The starting design was an antibody Fv set against the strands of MtrB, the transcription attenuation protein of Bacillus subtilis.

Target sequence: MNQKHSSDFVVIKAVEDGVNVIGLTRGTDTKFHHSEKLDKGEVIIAQFTEHTSAIKVRGEALIQTAYGEMKSEKK

Starting design: VH: QVQLVQSGAEVKKPGASVKVSCKASGYTFTLYRMNWVRQAPGQGLEWMGDIKFLRGSTQYDKKFQGRVTMTRDTSISTAYMELSRLRSDDTAVYYCAREPSLNSEDPNDYVWGQGTTVTVSS VL: DIQMTQSPSFLSASVGDRVTITCRASQGIYEELAWYQQKPEKAPKRLIYAADNLESGVPSRFSGSGSGTEFTLTISSLQPEDFATYYCQQDESRPLTFGQGTKLEIK

Predicted starting complex, target first:
Amino acid sequence: MNQKHSSDFVVIKAVEDGVNVIGLTRGTDTKFHHSEKLDKGEVIIAQFTEHTSAIKVRGEALIQTAYGEMKSEKK
Amino acid sequence: QVQLVQSGAEVKKPGASVKVSCKASGYTFTLYRMNWVRQAPGQGLEWMGDIKFLRGSTQYDKKFQGRVTMTRDTSISTAYMELSRLRSDDTAVYYCAREPSLNSEDPNDYVWGQGTTVTVSS
Amino acid sequence: DIQMTQSPSFLSASVGDRVTITCRASQGIYEELAWYQQKPEKAPKRLIYAADNLESGVPSRFSGSGSGTEFTLTISSLQPEDFATYYCQQDESRPLTFGQGTKLEIK
């Protein structure tokens, strides 16, 4: 088992109100299991786990990853 | 198992304030969001606002802006909703409802309180 | 604000019937739509989230579909315990808004 990979994460800062951070379980079928709503300026640490194997962001946010920063699009 | 237990029924006069509490019992994390929803007799559901436990940040429906205050006390796992300048049309059942957190694996992900009846009459 | 409109407001059906309730959003909400069941004097119970995901413990006769502005809740074979009021609710933007409700009664 590789517990260190299950603790990988991204840091998401909302640039506008109502940014959705969506937790997904990828597999044969992708399962939507959670949507976290962020207010402008709010920061969340989104952990990658067996349950949350992918993250989708809707709305403008700054996303810090191990490979650098990216910016999601405005709603 | 997680339960949300709300304070008891209240009878108020117009112009007064009411403060409803919602205590989480069992396992709770400060990373989740608490919604407040009300329902007037014979009517549908109406969202009032929410509060995030970690920082206490709130958002309110414009209808209640200026009359509602949502707070929490993380040391006792309790959320509060206070509605001031009560009117007869504020008569309703008031519910708290906990949303699951993104990083939570709690099997009781979405939990509602039993409701608190607030009656506003002269 | 995003307005949610349910139809029908009232539905009379028999045990065993297939029932469909529709919900329309005044603007696109992606799949951010939940369905709630409420029985008299009880708190609402969430049945479906994100348009088509069943909550744990909800019978498989319940299903949801739709995206954008048009959504449906279907009960494939109505049971006695399904007579209740049903609400849709959008979770895309604040304020969160509910449909006006659909009261499902036994014929």

All structures here were predicted, and every outcome rests on a computed assessment of the interface, not a measurement. Binder residues carry H: or L: for the heavy or light chain, target residues have no prefix, and numbering runs sequentially along each chain.

The heavy chain's third loop, CDR-H3, laid H:Leu102 against His34, Glu36, Ile44 and Ala46, while H:Asn103 hydrogen-bonded to the target backbone. The light chain gathered around Phe32 and formed salt bridges with Lys37, Asp39, Arg58 and Lys75. This design was the first running best.

## Variant 1: H:Asn103Leu

Leucine replaced H:Asn103, whose amide had hydrogen-bonded to the backbone of Ile45 and Gln47. In the prediction, this variant looked like a probably worse binder than the running best and was set aside. The leucine only grazed Ile45, and the light chain lost its salt bridges to Asp39 and Lys75. Leucine resembles asparagine in size, but its side chain cannot hydrogen-bond, which likely made it a poor partner for exposed backbone.

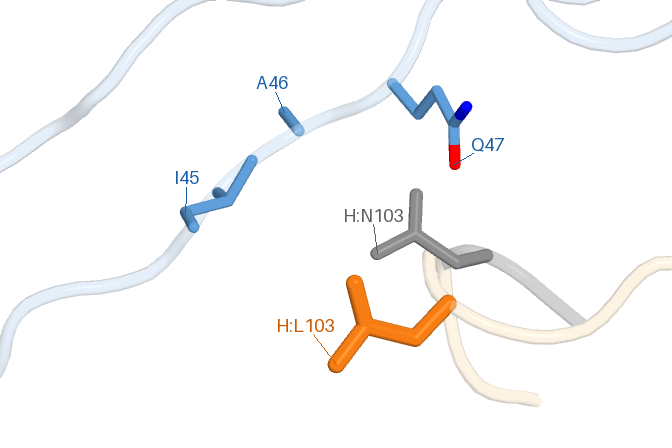
H:Asn103Leu is shown near Ile45, Ala46 and Gln47, with the old side chain gray, the new one orange and target residues blue. Here and below, any dashes link polar atoms that lie close in one sampled model; a bond that most other predictions lack is treated as absent in the text.

## Variant 2: H:Gln59Arg/L:Ser93Asp

These mutations replaced H:Gln59 in CDR-H2, which had hydrogen-bonded to Asp39, and L:Ser93 in CDR-L3, which had no lasting target contact. The modeled complex suggested that the pair tightened binding, and both were carried forward. H:Arg59 formed salt bridges with Asp17 and Asp39, whereas L:Asp93 merely brushed Lys37. A long, positive side chain plausibly suited those acidic loop residues, although this variant alone could not divide the credit.

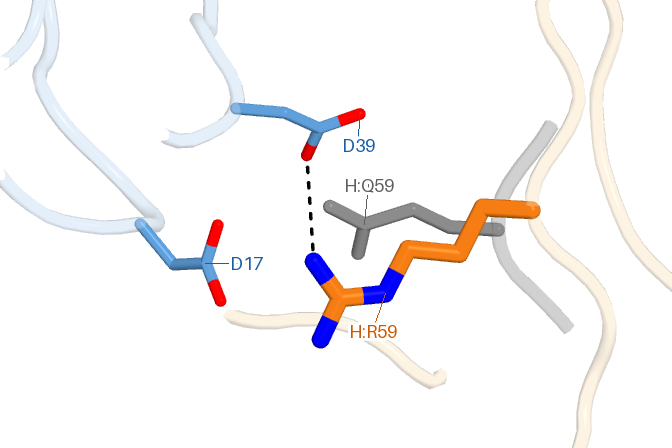
H:Gln59Arg is shown with the target's Asp17 and Asp39.

## Variant 3: H:Phe29Ser

Serine replaced H:Phe29, a CDR-H1 residue that made no consistent contact with MtrB. With this mutation, the binder was expected to bind slightly more strongly, and it became the running best. The serine did not engage the target either, so the contacts left this small gain unexplained.

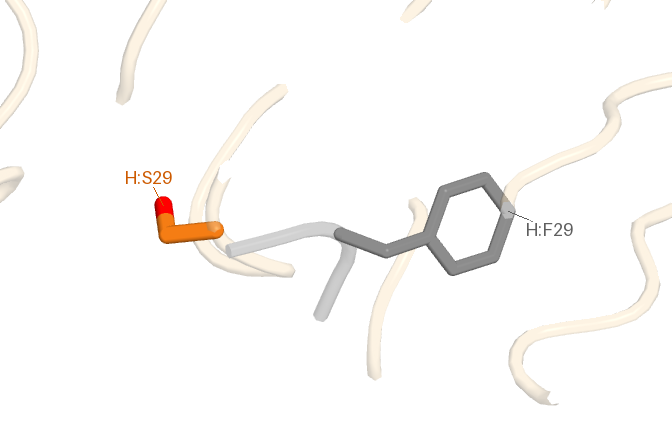
H:Phe29Ser is shown with no target residue near enough to draw.

## Variant 4: H:Ser101His

H:Ser101 in CDR-H3, which lay just within reach of His34 and Glu36, became histidine. By prediction, the mutation left the binder holding the target about as tightly, and it was not kept. The ring rested against Glu36 and Ile44, while L:Glu31 slipped off Phe32. The added packing may have been offset by that loss or by the cost of burying a polar ring.

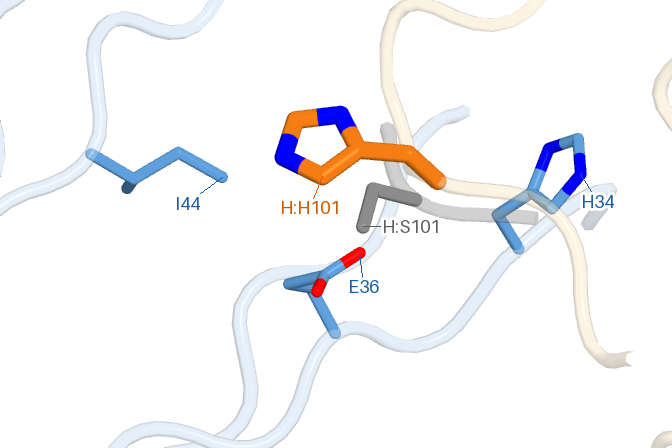
H:Ser101His is shown beside His34, Glu36 and Ile44.

## Variant 5: H:Lys52Asn

Asparagine replaced H:Lys52 in CDR-H2, which had a salt bridge to Glu42 and a hydrogen bond to the Lys37 backbone. The modeled variant looked like neither a better nor a worse binder than the running best, so lysine stayed. The shorter asparagine made no stable contact, but H:Ser57 now hydrogen-bonded to Glu42 and H:Ser101 to Glu36. Other polar groups apparently made up the difference.

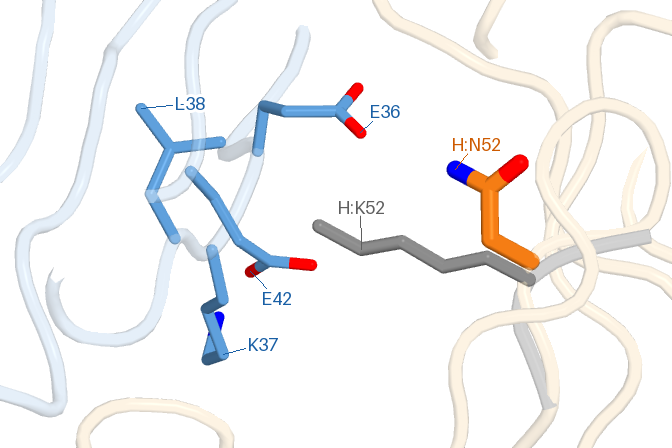
H:Lys52Asn is shown with Glu36, Lys37, Leu38 and Glu42.

## Variant 6: H:Asn103Tyr

Tyrosine replaced H:Asn103, which in the running best leaned on Gln47 as well as bonding to the backbone of Ile45 and Gln47. The modeled complex suggested looser binding, and the mutation was dropped. Tyrosine lay against Ile45 and Ala46 and hydrogen-bonded to their backbone, but neighboring H:Leu102 lost its packing against Ile44 and Ala46. The large ring seemed to win its contacts by disturbing how the loop sat.

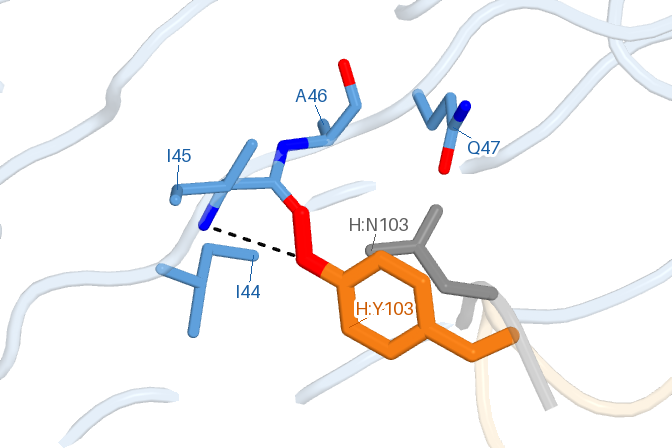
H:Asn103Tyr is shown along Ile44, Ile45, Ala46 and Gln47.

## Variant 7: L:Tyr30Asp

L:Tyr30 in CDR-L1, which rested against Arg58, became aspartate. So edited, the binder was predicted to bind about as strongly, and tyrosine was retained. Aspartate still lay against Arg58 and formed salt bridges with it and Lys56, but L:Glu31 lost its own bridge to Arg58 and its contact with Phe32. The new charge may largely have taken over a neighbor's job.

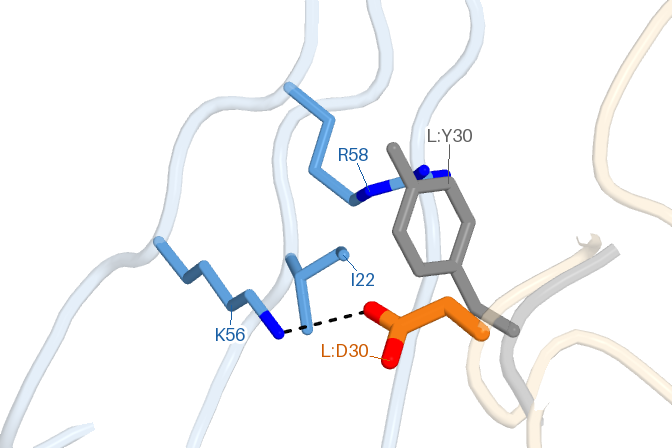
L:Tyr30Asp is shown near Ile22, Lys56 and Arg58.

## Variant 8: H:Arg59Gln

H:Arg59, then salt-bridged to Asp39, reverted to glutamine while L:Asp93 stayed in place. In the computed comparison, this left the binder holding the target less tightly, so arginine remained. Glutamine touched and hydrogen-bonded to Asp39 but offered no opposite charge. By isolating this position, the reversion supported arginine as a source of the gain in variant 2, most likely through charge pairing.

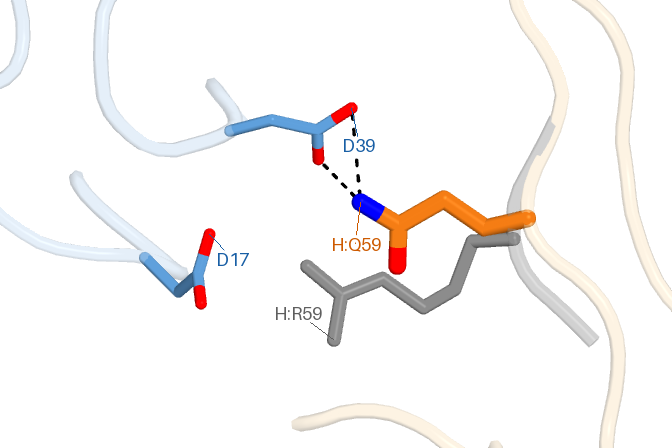
H:Arg59Gln is shown beside Asp17 and Asp39.

## Variant 9: H:Asn103Val

Valine took the place of H:Asn103, the partner of the Ile45 and Gln47 backbone. As modeled, the variant looked like a worse binder than the running best and was discarded. Valine scarcely reached Ile45, and H:Leu102 again came away from Ile44 and Ala46. Together with leucine and tyrosine, it suggested that this site favored a side chain both compact and able to hydrogen-bond.

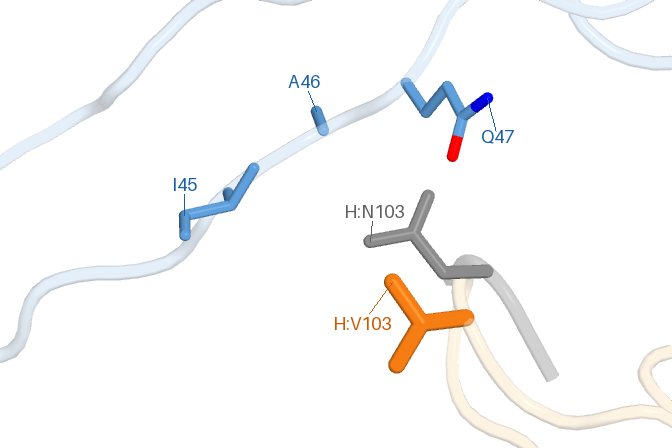
H:Asn103Val is shown with Ile45, Ala46 and Gln47.

## Variant 10: L:Glu32Asn

Asparagine replaced L:Glu32 in CDR-L1, which had touched Phe32, hydrogen-bonded to Ser35 and formed a salt bridge with Arg58. The modeled complex pointed to looser binding, so glutamate stayed. Asparagine preserved the Phe32 and Ser35 contacts but not the salt bridge, and H:Leu102 lost its hold on Ile44 and Ala46. The missing charge, the wider shift or both could have been responsible.

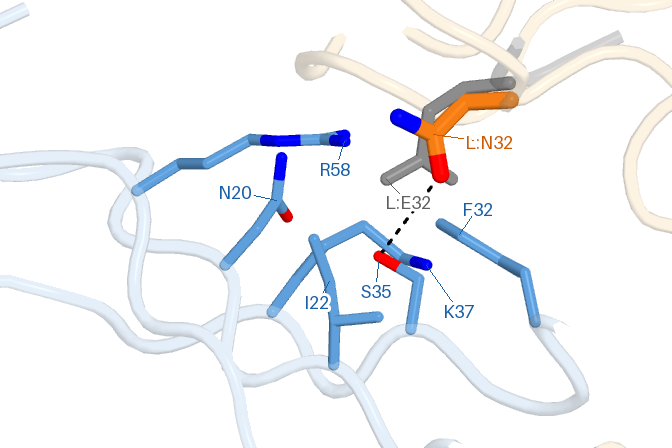
L:Glu32Asn is shown among Asn20, Phe32, Ser35, Lys37 and Arg58.

## Variant 11: L:Tyr30Gly

Glycine removed the L:Tyr30 side chain that had lain against Arg58. With this mutation, the binder was expected to bind less strongly, and the running best stood. Glycine made only glancing contact with Arg58, and packing was also lost at Phe32, Ile44 and Ala46. Since aspartate had been tolerated, the position seemed to need a side chain engaging Arg58, though not necessarily a ring. Glycine may also have made the loop too flexible.

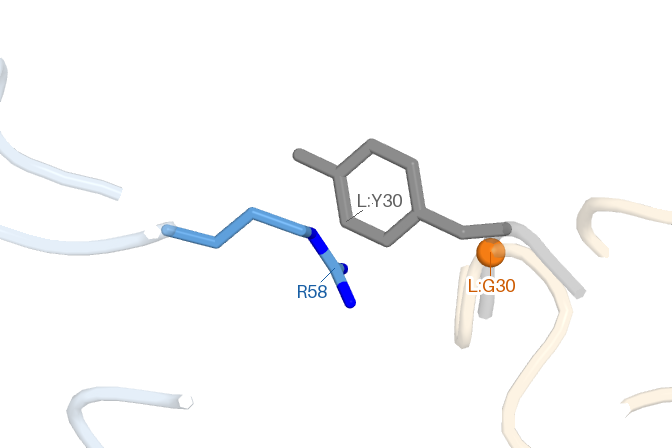
L:Tyr30Gly is shown next to Arg58.

## Variant 12: H:Leu102Asn

Asparagine replaced H:Leu102, which had nestled against His34, Ile44 and Ala46 while its backbone hydrogen-bonded to His34 and Glu36. The mutation left the binder with a weaker predicted hold on the target and was not adopted. Asparagine only skimmed His34, and H:Asn103 lost its bond to Ile45. A polar amide was presumably a poor match for the nonpolar patch that leucine had covered.

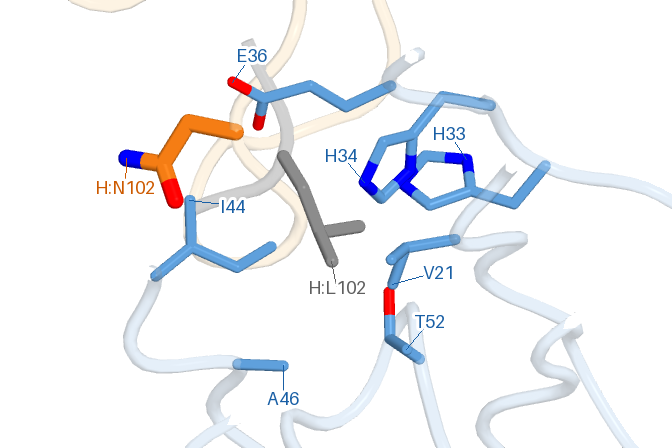
H:Leu102Asn is shown among Val21, His34, Glu36, Ile44 and Ala46.

## Variant 13: H:Arg33Gln/L:Glu32Val

This pair replaced H:Arg33 in CDR-H1, salt-bridged to Glu36, and L:Glu32, which contacted Phe32, Ser35 and Arg58. In the prediction, the variant looked like neither a better nor a worse binder, and neither mutation was kept. Glutamine rested on Glu36 and valine on Phe32, without the former salt bridges. New packing by H:Asn108 on His34 and L:Tyr49 on Phe32 may have compensated. The mutations' effects could not be separated, but the charge of L:Glu32 appeared dispensable in this setting.

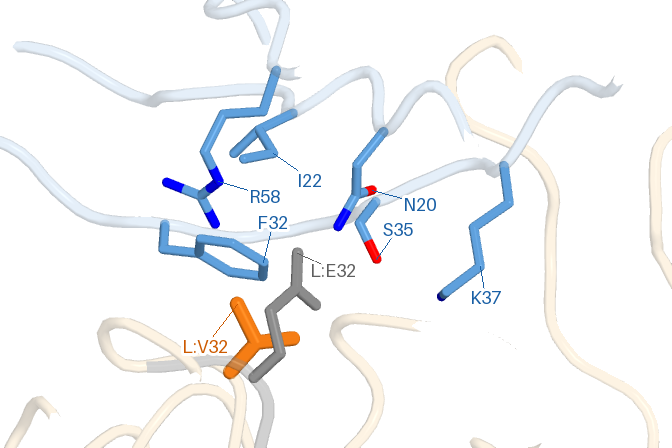
L:Glu32Val is shown with Asn20, Phe32, Ser35, Lys37 and Arg58.

## Variant 14: H:Ser101Tyr

Tyrosine replaced H:Ser101, which had only lightly touched His34 and Glu36. The modeled complex suggested much looser binding than for the running best, and serine stayed. The ring lay against Glu36, but H:Leu102 lost its backbone bond to Glu36 and its contact with Ile44, and H:Lys52 let go of the Lys37 backbone. Histidine had been accommodated here, so the longer tyrosine perhaps exceeded the available room and displaced the loop.

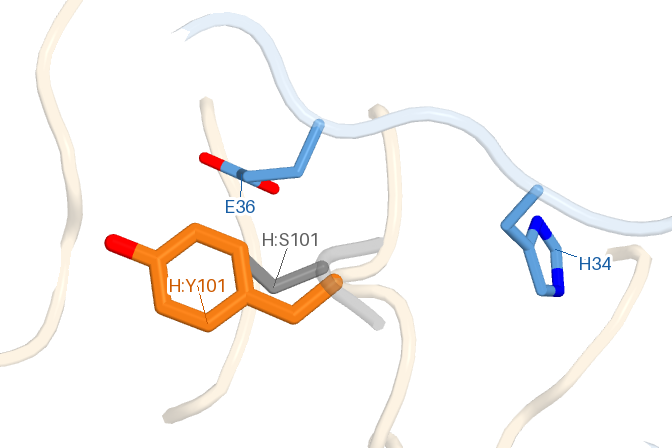
H:Ser101Tyr is shown beside His34 and Glu36.

## Variant 15: L:Tyr49Thr

Threonine replaced L:Tyr49, a framework residue lying against His33. Edited this way, the binder was predicted to bind about as strongly, and the running best was unchanged. Threonine had no persistent target contact, while CDR-H3 gained hydrogen bonds to His34 and Glu36. Either the tyrosine contributed little or those gains covered its loss.

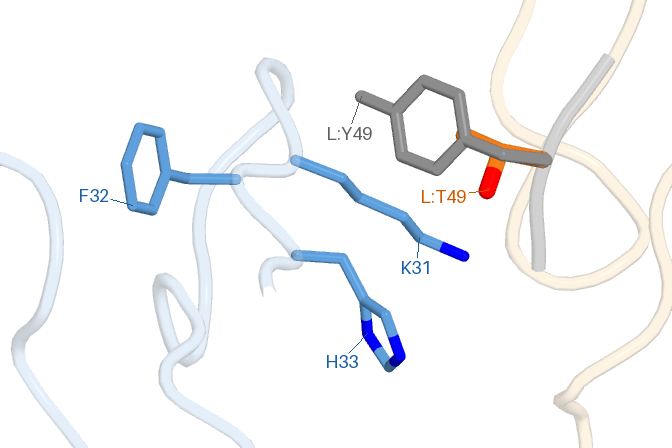
L:Tyr49Thr is shown near Lys31, Phe32 and His33.

## Variant 16: L:Asp91His

Histidine replaced L:Asp91 in CDR-L3, which had held Lys37 through a salt bridge and a hydrogen bond from its own backbone. By prediction, the mutation left the binder gripping the target more tightly, and it joined the running best. Histidine kept the backbone bond and traded the salt bridge for packing against Phe32, while H:Asn108 settled against His33 and His34. Ring-to-ring contact may have been worth more than the charge pair, particularly as L:Glu32 formed a salt bridge with Lys37 in the resulting complex.

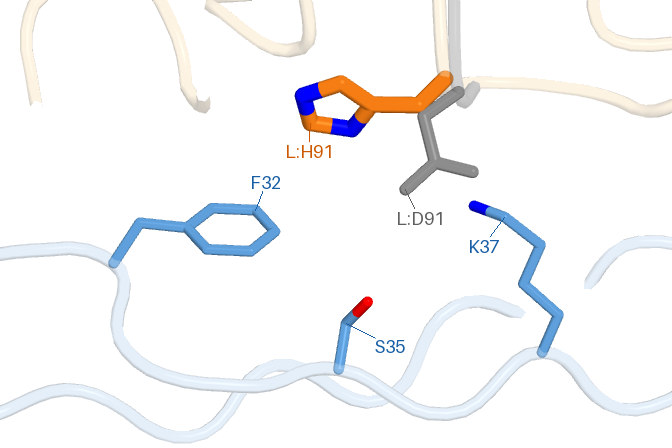
L:Asp91His is shown with Phe32, Ser35 and Lys37.

## The final design

The best design overall carried H:Phe29Ser/H:Gln59Arg/L:Asp91His/L:Ser93Asp. It was predicted to bind far better than the starting design, with moderate confidence in the modeled interface.

Final design: VH: QVQLVQSGAEVKKPGASVKVSCKASGYTSTLYRMNWVRQAPGQGLEWMGDIKFLRGSTRYDKKFQGRVTMTRDTSISTAYMELSRLRSDDTAVYYCAREPSLNSEDPNDYVWGQGTTVTVSS VL: DIQMTQSPSFLSASVGDRVTITCRASQGIYEELAWYQQKPEKAPKRLIYAADNLESGVPSRFSGSGSGTEFTLTISSLQPEDFATYYCQQHEDRPLTFGQGTKLEIK

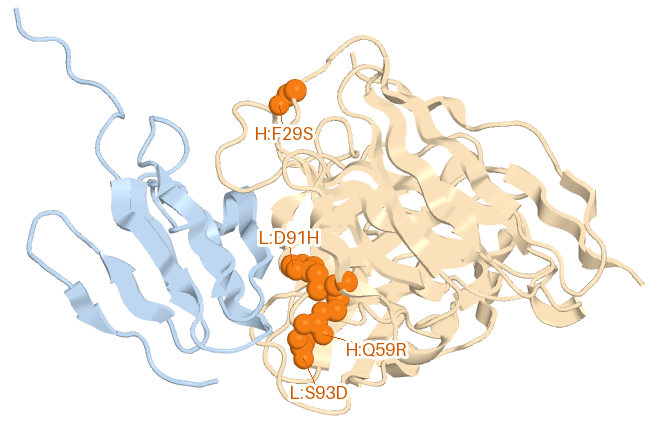
The whole final complex is shown with the target pale blue, the binder pale orange and side chains that differ from the start as orange spheres.

## What this target wanted from a binder

In the heavy chain, the predictions favored a nonpolar H:Leu102 over Ile44 and Ala46, a compact, hydrogen-bonding H:Asn103 against the backbone of Ile45 and Gln47, and a positive H:Arg59 facing Asp17 and Asp39. In the light chain, they favored the ring of L:His91 against Phe32 and a side chain at L:30 that engaged Arg58, whether tyrosine or aspartate. Glutamate was preferred to asparagine at L:32, though valine was tolerated alongside H:Arg33Gln. H:Lys52 and L:Tyr49 each accepted a smaller residue with little predicted effect.

The predictions argued against tyrosine at H:101 or H:103, asparagine at H:102, glycine at L:30, and valine or probably leucine at H:103. Many of the poorer variants pulled H:Leu102 off its nonpolar patch, though some neutral ones partly did too. A new contact was therefore best judged together with whatever it displaced elsewhere in the interface.